The binder covers a largely helical surface of a DUF6694 family lipoprotein from Alcanivorax, where nonpolar side chains lie between charged residues and an adjoining loop. It is a nanobody, numbered sequentially along its chain, as is the target. All structures here are computed, and every statement about binding rests on a prediction of interface quality, not on measurement.

Target sequence: MKGCVRLLFMMVALWLAGCAGPRIDGTSEESLLQTIDQVRASLPEDLHSQFNEALMLVAFSQIGQEYVAATSPEELAAAAEQVRSGLDSLSANQILRQARAIRAREQKMKSRESHRETP

Starting nanobody: QVQLVESGGGSVQAGGSLRLSCAASGRTDDTFAMAWFRQAPGKERENVAVIITPNGSTYYAESVKGRFTISRDNAKNTVYLQMNSLKPEDTAVYYCAATRGFSSSLDKPESYDYWGQGTQVTVSS

A model of the two together, with the target as the first chain:
């Protein structure tokens, strides 16, 4: 039962309050790309570029050393699966929110670095 | 959405160096990975190197490790392939490629959505 309501109000074709907007389906490469497009489209067009940047930041935060240390196609494949799994079920707003948290953490780290560099 | 233009190909003696460039334009902000592939006459297109766009992580085919370096200039949306210690076996058409997908097979051409037209590299013995 993936639908929120089996018996729909056919007259209105409602998206009930219990059904969240579109979410990433990270179970395959194809479903990921399709649902990224759907999730992006759920945002006003002027937020699409910000969403793209947030998506990449969130996706990449899942996979630190594995891509850097990858020495084989198999290791790259495992890292890609980690990204897909980490994005799975996220909405546009969750992606934007996670990206803001990551940026805030990175800015705090840069402030600490700048302080250390000054004797 | 993404257009890729390669440059820097040419002829060089064995042991020499070349630097290829791939200028990307369009919506490059949703690109996950960029790569170089090559195709010699009568052979299948094969991966040379991959760069993961957000953090610059890299992967190299065994045949080029230690000789080739992939890098990216984010400000110019340009990916480079520095090729040192070139061998006649490196002779091929080199292609730049890009993907939005978080693929399990970034070393496979099928994982890439966008391709350049290619640039010829010829290494004389």
């Amino acid at each position: 039962m993936k639908g929120c309501v089996r018996l729909l109000f056919m007259m209105v074709a409602l998206w009930l309050a219990g059904c969240a907007g579109p979410r990433i389906d990270g179970t395959s490469e194809e479903s990921l790309l399709q649902t990224i497009d759907q999730v992006r489209a759920s945002l006003p067009e002027d937020l699409h570029s910000q969403f793209n940047e947030a998506l990449m930041l969130v996706a990449f935060s899942q996979i630190g050393q594995e891509y850097v240390a990858a020495t084989s196609p198999e290791e790259l494949a495992a890292a890609a699966e980690q990204v897909r799994s980490g994005l799975d079920s996220l909405s546009a707003n969750q992606i934007l929110r996670q990206a803001r948290a990551i940026r805030a953490r990175e800015q705090k780290m840069k402030s600490r670095e700048s302080h250390r560099e000054t004797p | 959405q993404v257009q890729l233009v390669e440059s820097g190909g040419g002829s060089v003696q064995a042991g020499g160096s070349l630097r290829l460039s791939c200028a990307a334009s369009g919506r490059t902000d949703d690109t996950f990975a960029m790569a170089w592939f090559r195709q010699a006459p009568g052979k299948e297109r094969e991966n040379v190197a991959v760069i993961i766009t957000p953090n610059g992580s890299t992967y190299y085919a065994e045949s080029v490790k230690g000789r080739f370096t992939i890098s990216r200039d984010n400000a110019k949306n340009t990916v480079y392939l520095q090729m040192n210690s070139l061998k006649p076996e490196d002779t091929a058409v080199y292609y730049c490629a890009a993907t939005r997908g978080f693929s399990s097979s970034l070393d496979k051409p099928e994982s890439y959505d966008y391709w350049g037209q290619g640039t010829q590299v010829t290494v004389s013995s």

Each design is made from, and compared with, the best so far, called the template. Changes always refer to the nanobody.

The first design carries Thr31→Ile in CDR1, where threonine only grazes target Met56. Predicted affinity is essentially unchanged, and the template stays. Isoleucine reaches Met56 no better, while binder Arg100 loses both its salt bridge to target Asp37 and its unfavorable proximity to target Arg40.

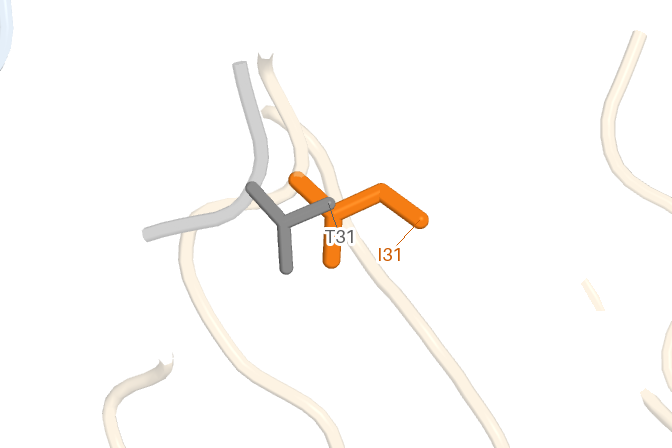
Thr31→Ile, with no target residue near enough to draw; close-ups show old side chains in gray, new ones in orange and target residues in blue. The close-ups each come from a single predicted structure, whose polar contacts are dashed; only those that persist from model to model count as bonds in the text.

Pro54→Arg replaces a CDR2 proline that rests against target Phe60. The design performs on a par with the template in silico and is set aside. Arginine keeps the contact, probably because its aliphatic stem can cover the ring much as proline does.

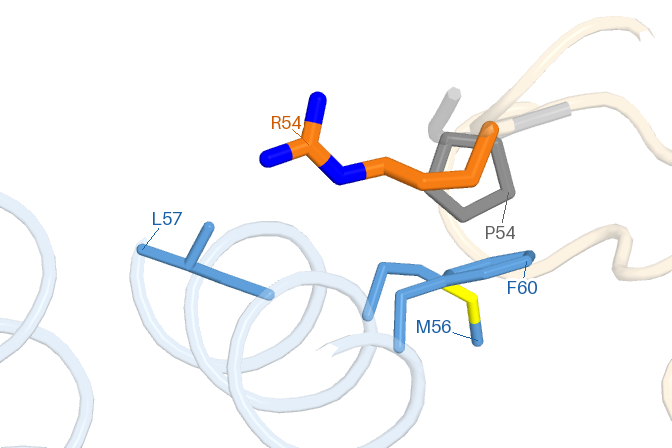
Pro54→Arg beside target Met56, Leu57 and Phe60.

Asp29→His + Ser104→Thr + Ser105→Lys spans CDR1 and CDR3. Asp29 hydrogen-bonds to target Ser49 and Asn52. Ser104 hydrogen-bonds to target Glu29 through backbone and side chain and touches Ala77, while Ser105 only brushes Glu29. Predicted affinity decreases, and the changes are dropped. The binder cannot be placed reliably; disrupted hydrogen bonding is plausible, but no single change can be blamed.

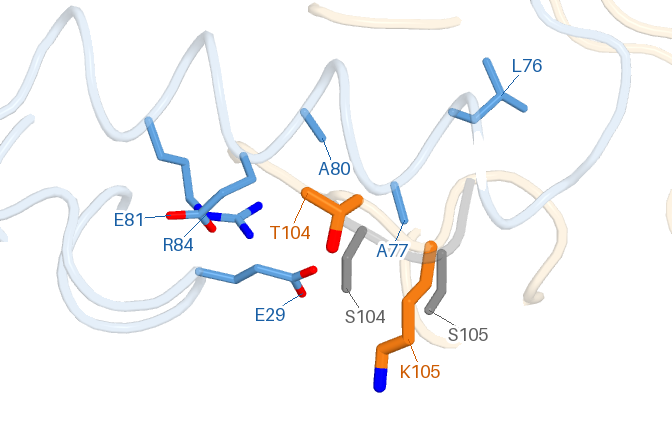
Ser104→Thr + Ser105→Lys, superimposed on the template's pose, near target Glu29, Ala77 and Arg84.

With Ser103→Phe, CDR3 gives up a hydroxyl that hydrogen-bonds to target Glu29. Predicted affinity holds steady, so the template remains. The ring lies against target Glu29 and Leu33, perhaps offsetting the lost bond and the loss of a few neighboring and distant contacts, including binder Phe102's backbone hydrogen bond to target Arg84.

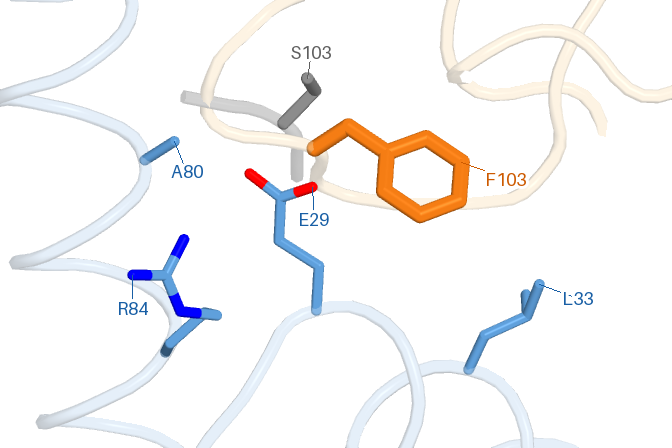
Ser103→Phe with target Glu29, Leu33, Ala80 and Arg84.

Phe102→His alters the CDR3 residue that sits among target Leu32, Met56, Ala59, Val83 and Leu87. This design underperforms in silico and is not retained. Its binding mode is uncertain, but a smaller, polar ring would likely pay to shed water in this hydrophobic pocket without finding partners there.

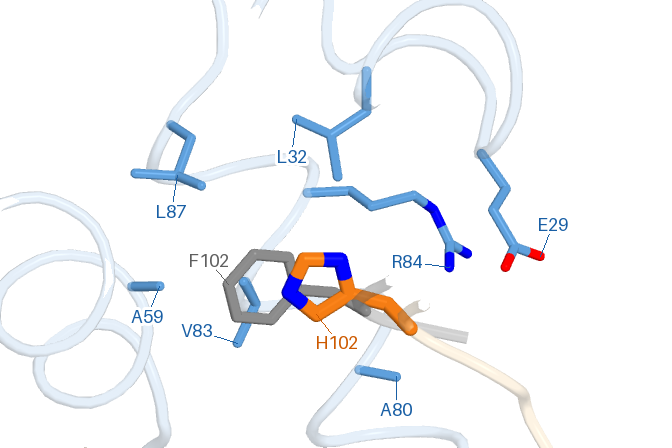
Phe102→His among target Leu32, Ala59, Val83 and Leu87.

In Thr58→Arg + Gly101→Lys + Ser104→Tyr, the first two positions lie just within reach of target Ala70 and Leu33, respectively, and the third bonds to target Glu29. Predicted affinity is lower, leaving the template in place. No dependable arrangement emerges. All three side chains grow, so crowding at any of them could be responsible.

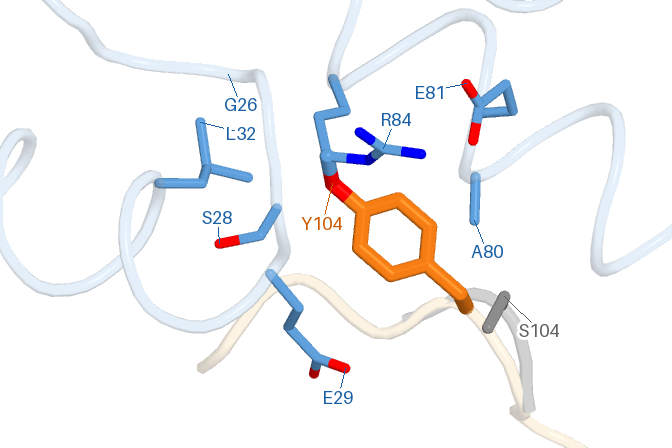
Ser104→Tyr near target Glu29, Ala80 and Arg84.

Ser104→Trp changes only the serine lying between target Glu29 and Ala77. Predicted affinity decreases, and serine is kept. The model offers no trustworthy complex; presumably the indole neither fits the space nor reproduces the hydroxyl's bond to Glu29.

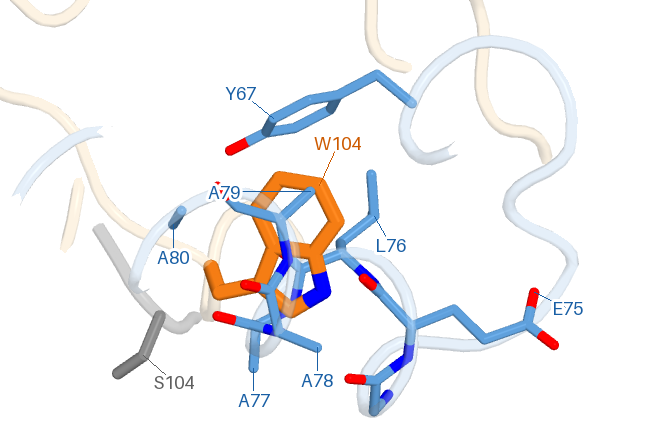
Ser104→Trp, overlaid on the template's pose, by target Tyr67, Leu76, Ala77 and Ala80.

Thr31→Ile + Pro54→Arg + Asn55→Gly combines two earlier changes, near target Met56 and Phe60, with removal of a CDR2 side chain that also contacts Phe60. Predicted affinity increases, and this becomes the template. Arg54 now covers both Met56 and Phe60, Ile31 still only skims Met56, and Gly55 makes no lasting contact. Binder Arg100 again leaves target Asp37 and Arg40. Glycine may let the loop turn so that Arg54 settles better, but it is never tested alone, so the gain belongs to the combination.

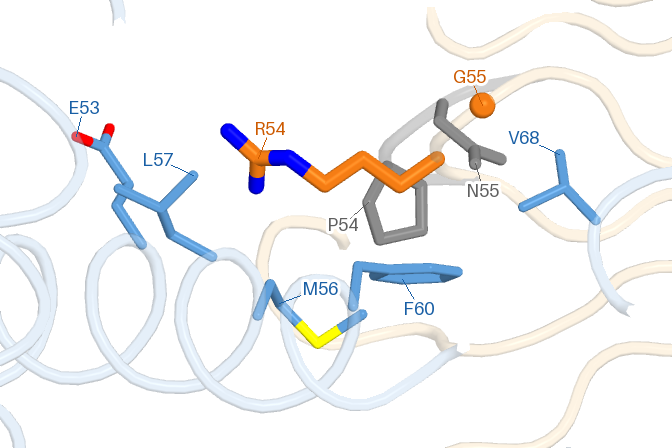
Pro54→Arg + Asn55→Gly near target Met56, Phe60 and Val68.

Tyr59→Arg + Phe102→Pro + Ser103→Thr involves three contact sites. Tyr59 in CDR2 lies along target Thr71, Ser72, Pro73 and Leu76, Phe102 fills the pocket, here including target Ile36, and Ser103 bonds to target Glu29. Predicted affinity is much lower, and none is adopted. The complex is poorly defined. Proline probably underfills the pocket and constrains the backbone, although arginine on a mostly nonpolar patch may also contribute.

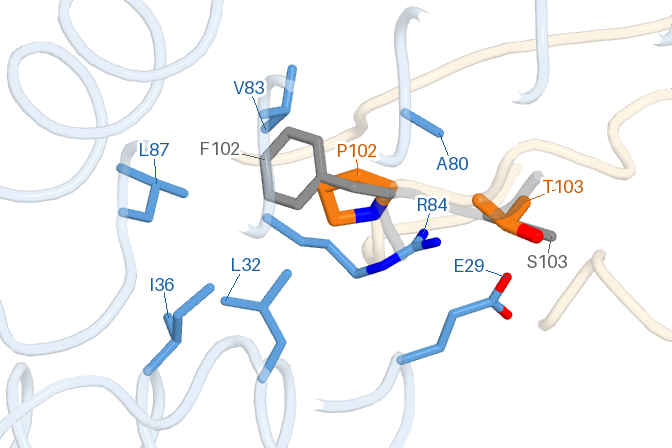
Phe102→Pro + Ser103→Thr, placed on the template's pose, with target Glu29, Leu32, Ile36 and Val83.

The next design, Arg54→Phe + Ser103→Gly + Ser104→Gly, replaces the arginine over target Met56 and Phe60 and both serines bonded to target Glu29. It underperforms badly in silico and is discarded. No reliable placement is found. Losing both hydroxyls and loosening CDR3 is a likely cause, though the effect of Phe54 cannot be separated.

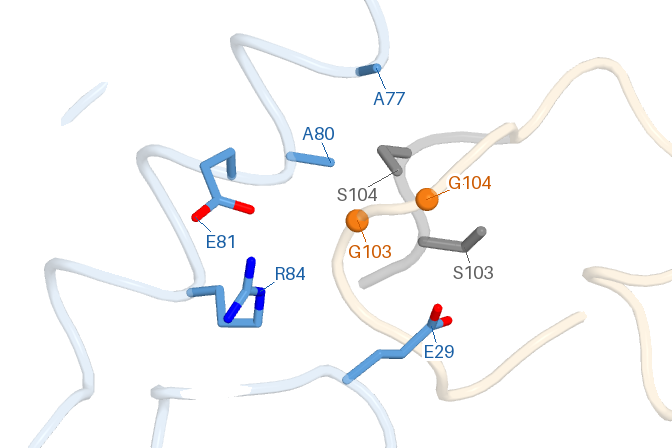
Ser103→Gly + Ser104→Gly opposite target Glu29, Ala77 and Arg84.

Ser104→Ile puts a branched hydrocarbon in place of the hydroxyl that bonds to target Glu29. Predicted affinity decreases sharply, so the template stands. The binding geometry is again unresolved. Together with the tryptophan result, this suggests a tight, polar site that suits serine's size and hydrogen bonding.

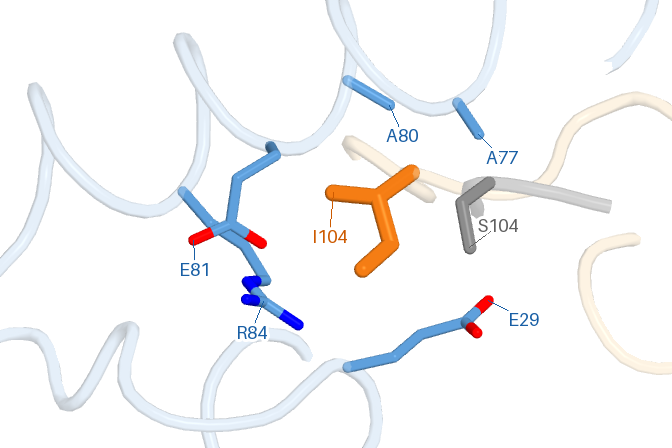
Ser104→Ile near target Glu29, Ala77, Ala80 and Arg84.

Ile31→Gly removes a side chain in only marginal contact with target Met56. Predicted affinity is lower, and isoleucine stays. Glycine remains near Met56, but binder Asp29 loses its hold on target Asn52, and binder Asp30 its salt bridge to target Arg40. Since threonine and isoleucine behave alike, a side chain here may serve mainly to keep CDR1 in shape.

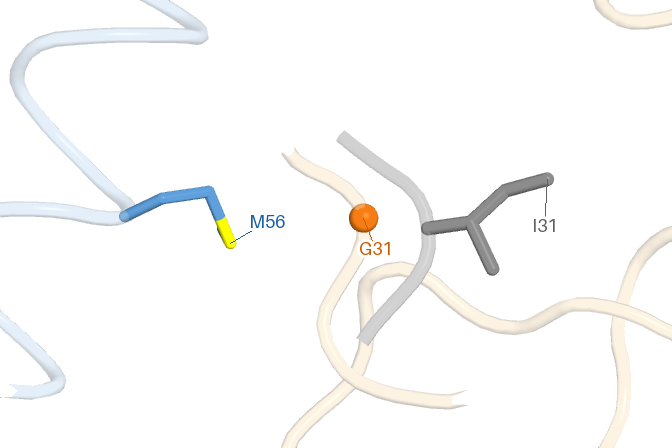
Ile31→Gly beside target Met56.

Ile52→Leu shifts the branch point of a CDR2 side chain that touches target Phe60 and Leu76. The design strongly outperforms the template in silico and replaces it. Leucine keeps the contact with Phe60 but not with Leu76, so the contacts do not explain the gain. A less strained fit is one possibility.

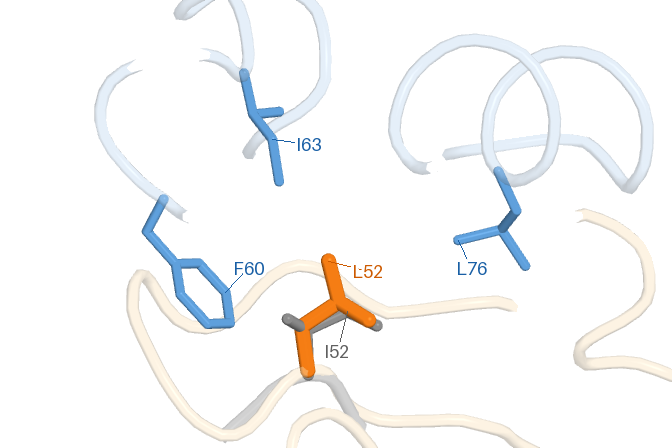
Ile52→Leu with target Phe60, Ile63 and Leu76.

Phe32→Tyr + Thr53→Ala + Tyr59→Leu follows. Phe32 in CDR1 lies against target Met56 and Phe60, which Thr53 only grazes, and Tyr59 spans target Thr71 to Pro73 and Leu76. Predicted affinity is much higher, giving a new template. Tyr32 keeps its partners, Ala53 just reaches Phe60, and Leu59 retains all but Thr71. Binder Leu52 now meets target Leu76, and binder Gly56 and Ser57 gain hydrogen bonds to the backbone of target Val68 and Ala70, respectively, although Ser57 loses its packing against Val68 and binder Asp107 leaves target Pro73. The smaller side chains may let CDR2 approach the target loop, but the individual contributions are unknown.

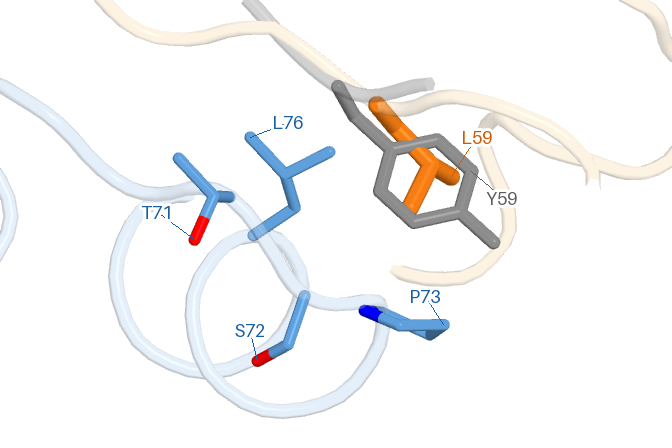
Tyr59→Leu against target Thr71, Ser72, Pro73 and Leu76.

Asp29→Ser + Arg54→Asn + Phe102→Leu shortens a residue in each CDR. Asp29 bonds to target Asn52 near the like-charged Glu53, Arg54 covers target Met56 and Phe60, and Phe102 occupies the pocket. Predicted affinity decreases steeply, and the template is unchanged. Ser29 loses the hydrogen bond, Asn54 loses Met56, and Leu102 retains only Leu32 and Val83 of the pocket lining. The Gly56 bond to target Val68 also disappears. An underfilled pocket is a plausible cause, though not an isolated one.

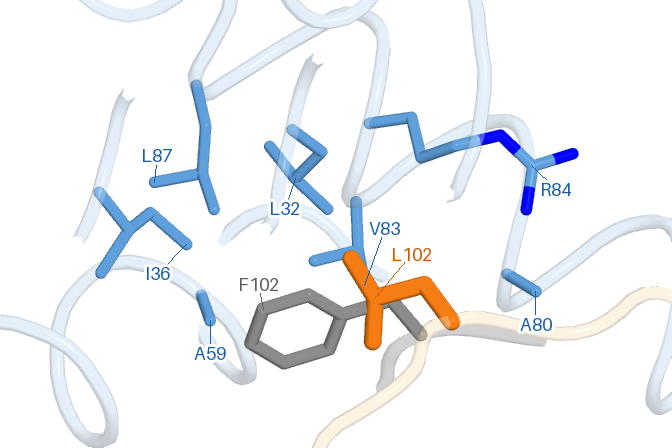
Phe102→Leu among target Leu32, Ile36, Ala59, Val83 and Leu87.

Asp29→Gln neutralizes the residue that bonds to target Asn52 beside Glu53. Predicted affinity is about the same, and aspartate is retained. Glutamine rests against both residues without the hydrogen bond, and binder Ser104 loses its side-chain bond to target Glu29. Relief of charge repulsion may balance these losses.

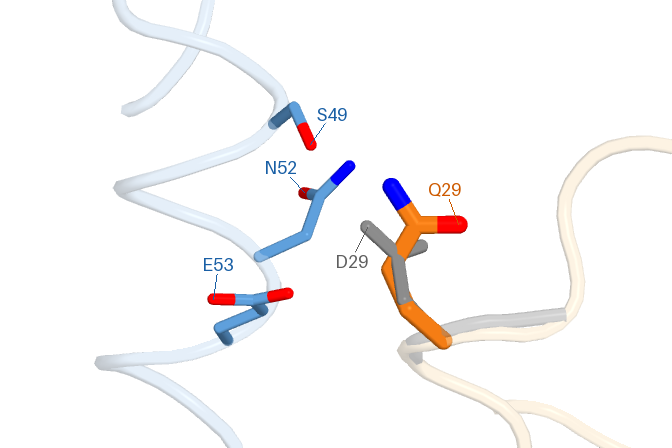
Asp29→Gln near target Ser49, Asn52 and Glu53.

The best design overall carries Thr31→Ile + Phe32→Tyr + Ile52→Leu + Thr53→Ala + Pro54→Arg + Asn55→Gly + Tyr59→Leu. Its interface is modelled with confidence, and its predicted affinity is far higher than that of the starting nanobody.

Final nanobody: QVQLVESGGGSVQAGGSLRLSCAASGRTDDIYAMAWFRQAPGKERENVAVILARGGSTLYAESVKGRFTISRDNAKNTVYLQMNSLKPEDTAVYYCAATRGFSSSLDKPESYDYWGQGTQVTVSS

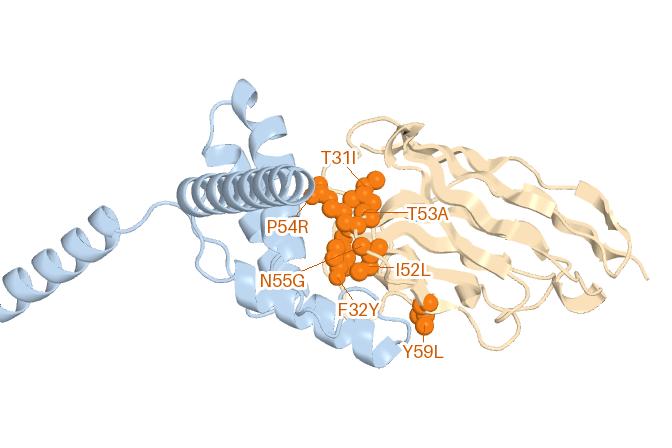
The final complex, with the target in pale blue, the binder in pale orange and side chains that differ from the start as orange spheres.

Against this target, the predictions favor a large, nonpolar ring at binder position 102, filling the pocket formed by target Leu32, Ile36, Met56, Ala59, Val83 and Leu87, and a small hydroxyl-bearing serine at 104, facing target Glu29 and Arg84. They favor covering target Met56 and Phe60 with an aromatic residue at 32 and a long side chain at 54, alongside leucine rather than isoleucine at 52. In the best design, Gly55, Ala53 and Leu59, each tested only in combination, accompany a CDR2 that hydrogen-bonds to the backbone of target Tyr67, Val68 and Ala70, while binder Asp30 pairs with target Arg40. Binder positions 29 and 103 tolerate glutamine and phenylalanine without predicted gain. The predictions argue against polar or smaller residues at 102, bulky hydrophobic residues at 104, and glycine at 31.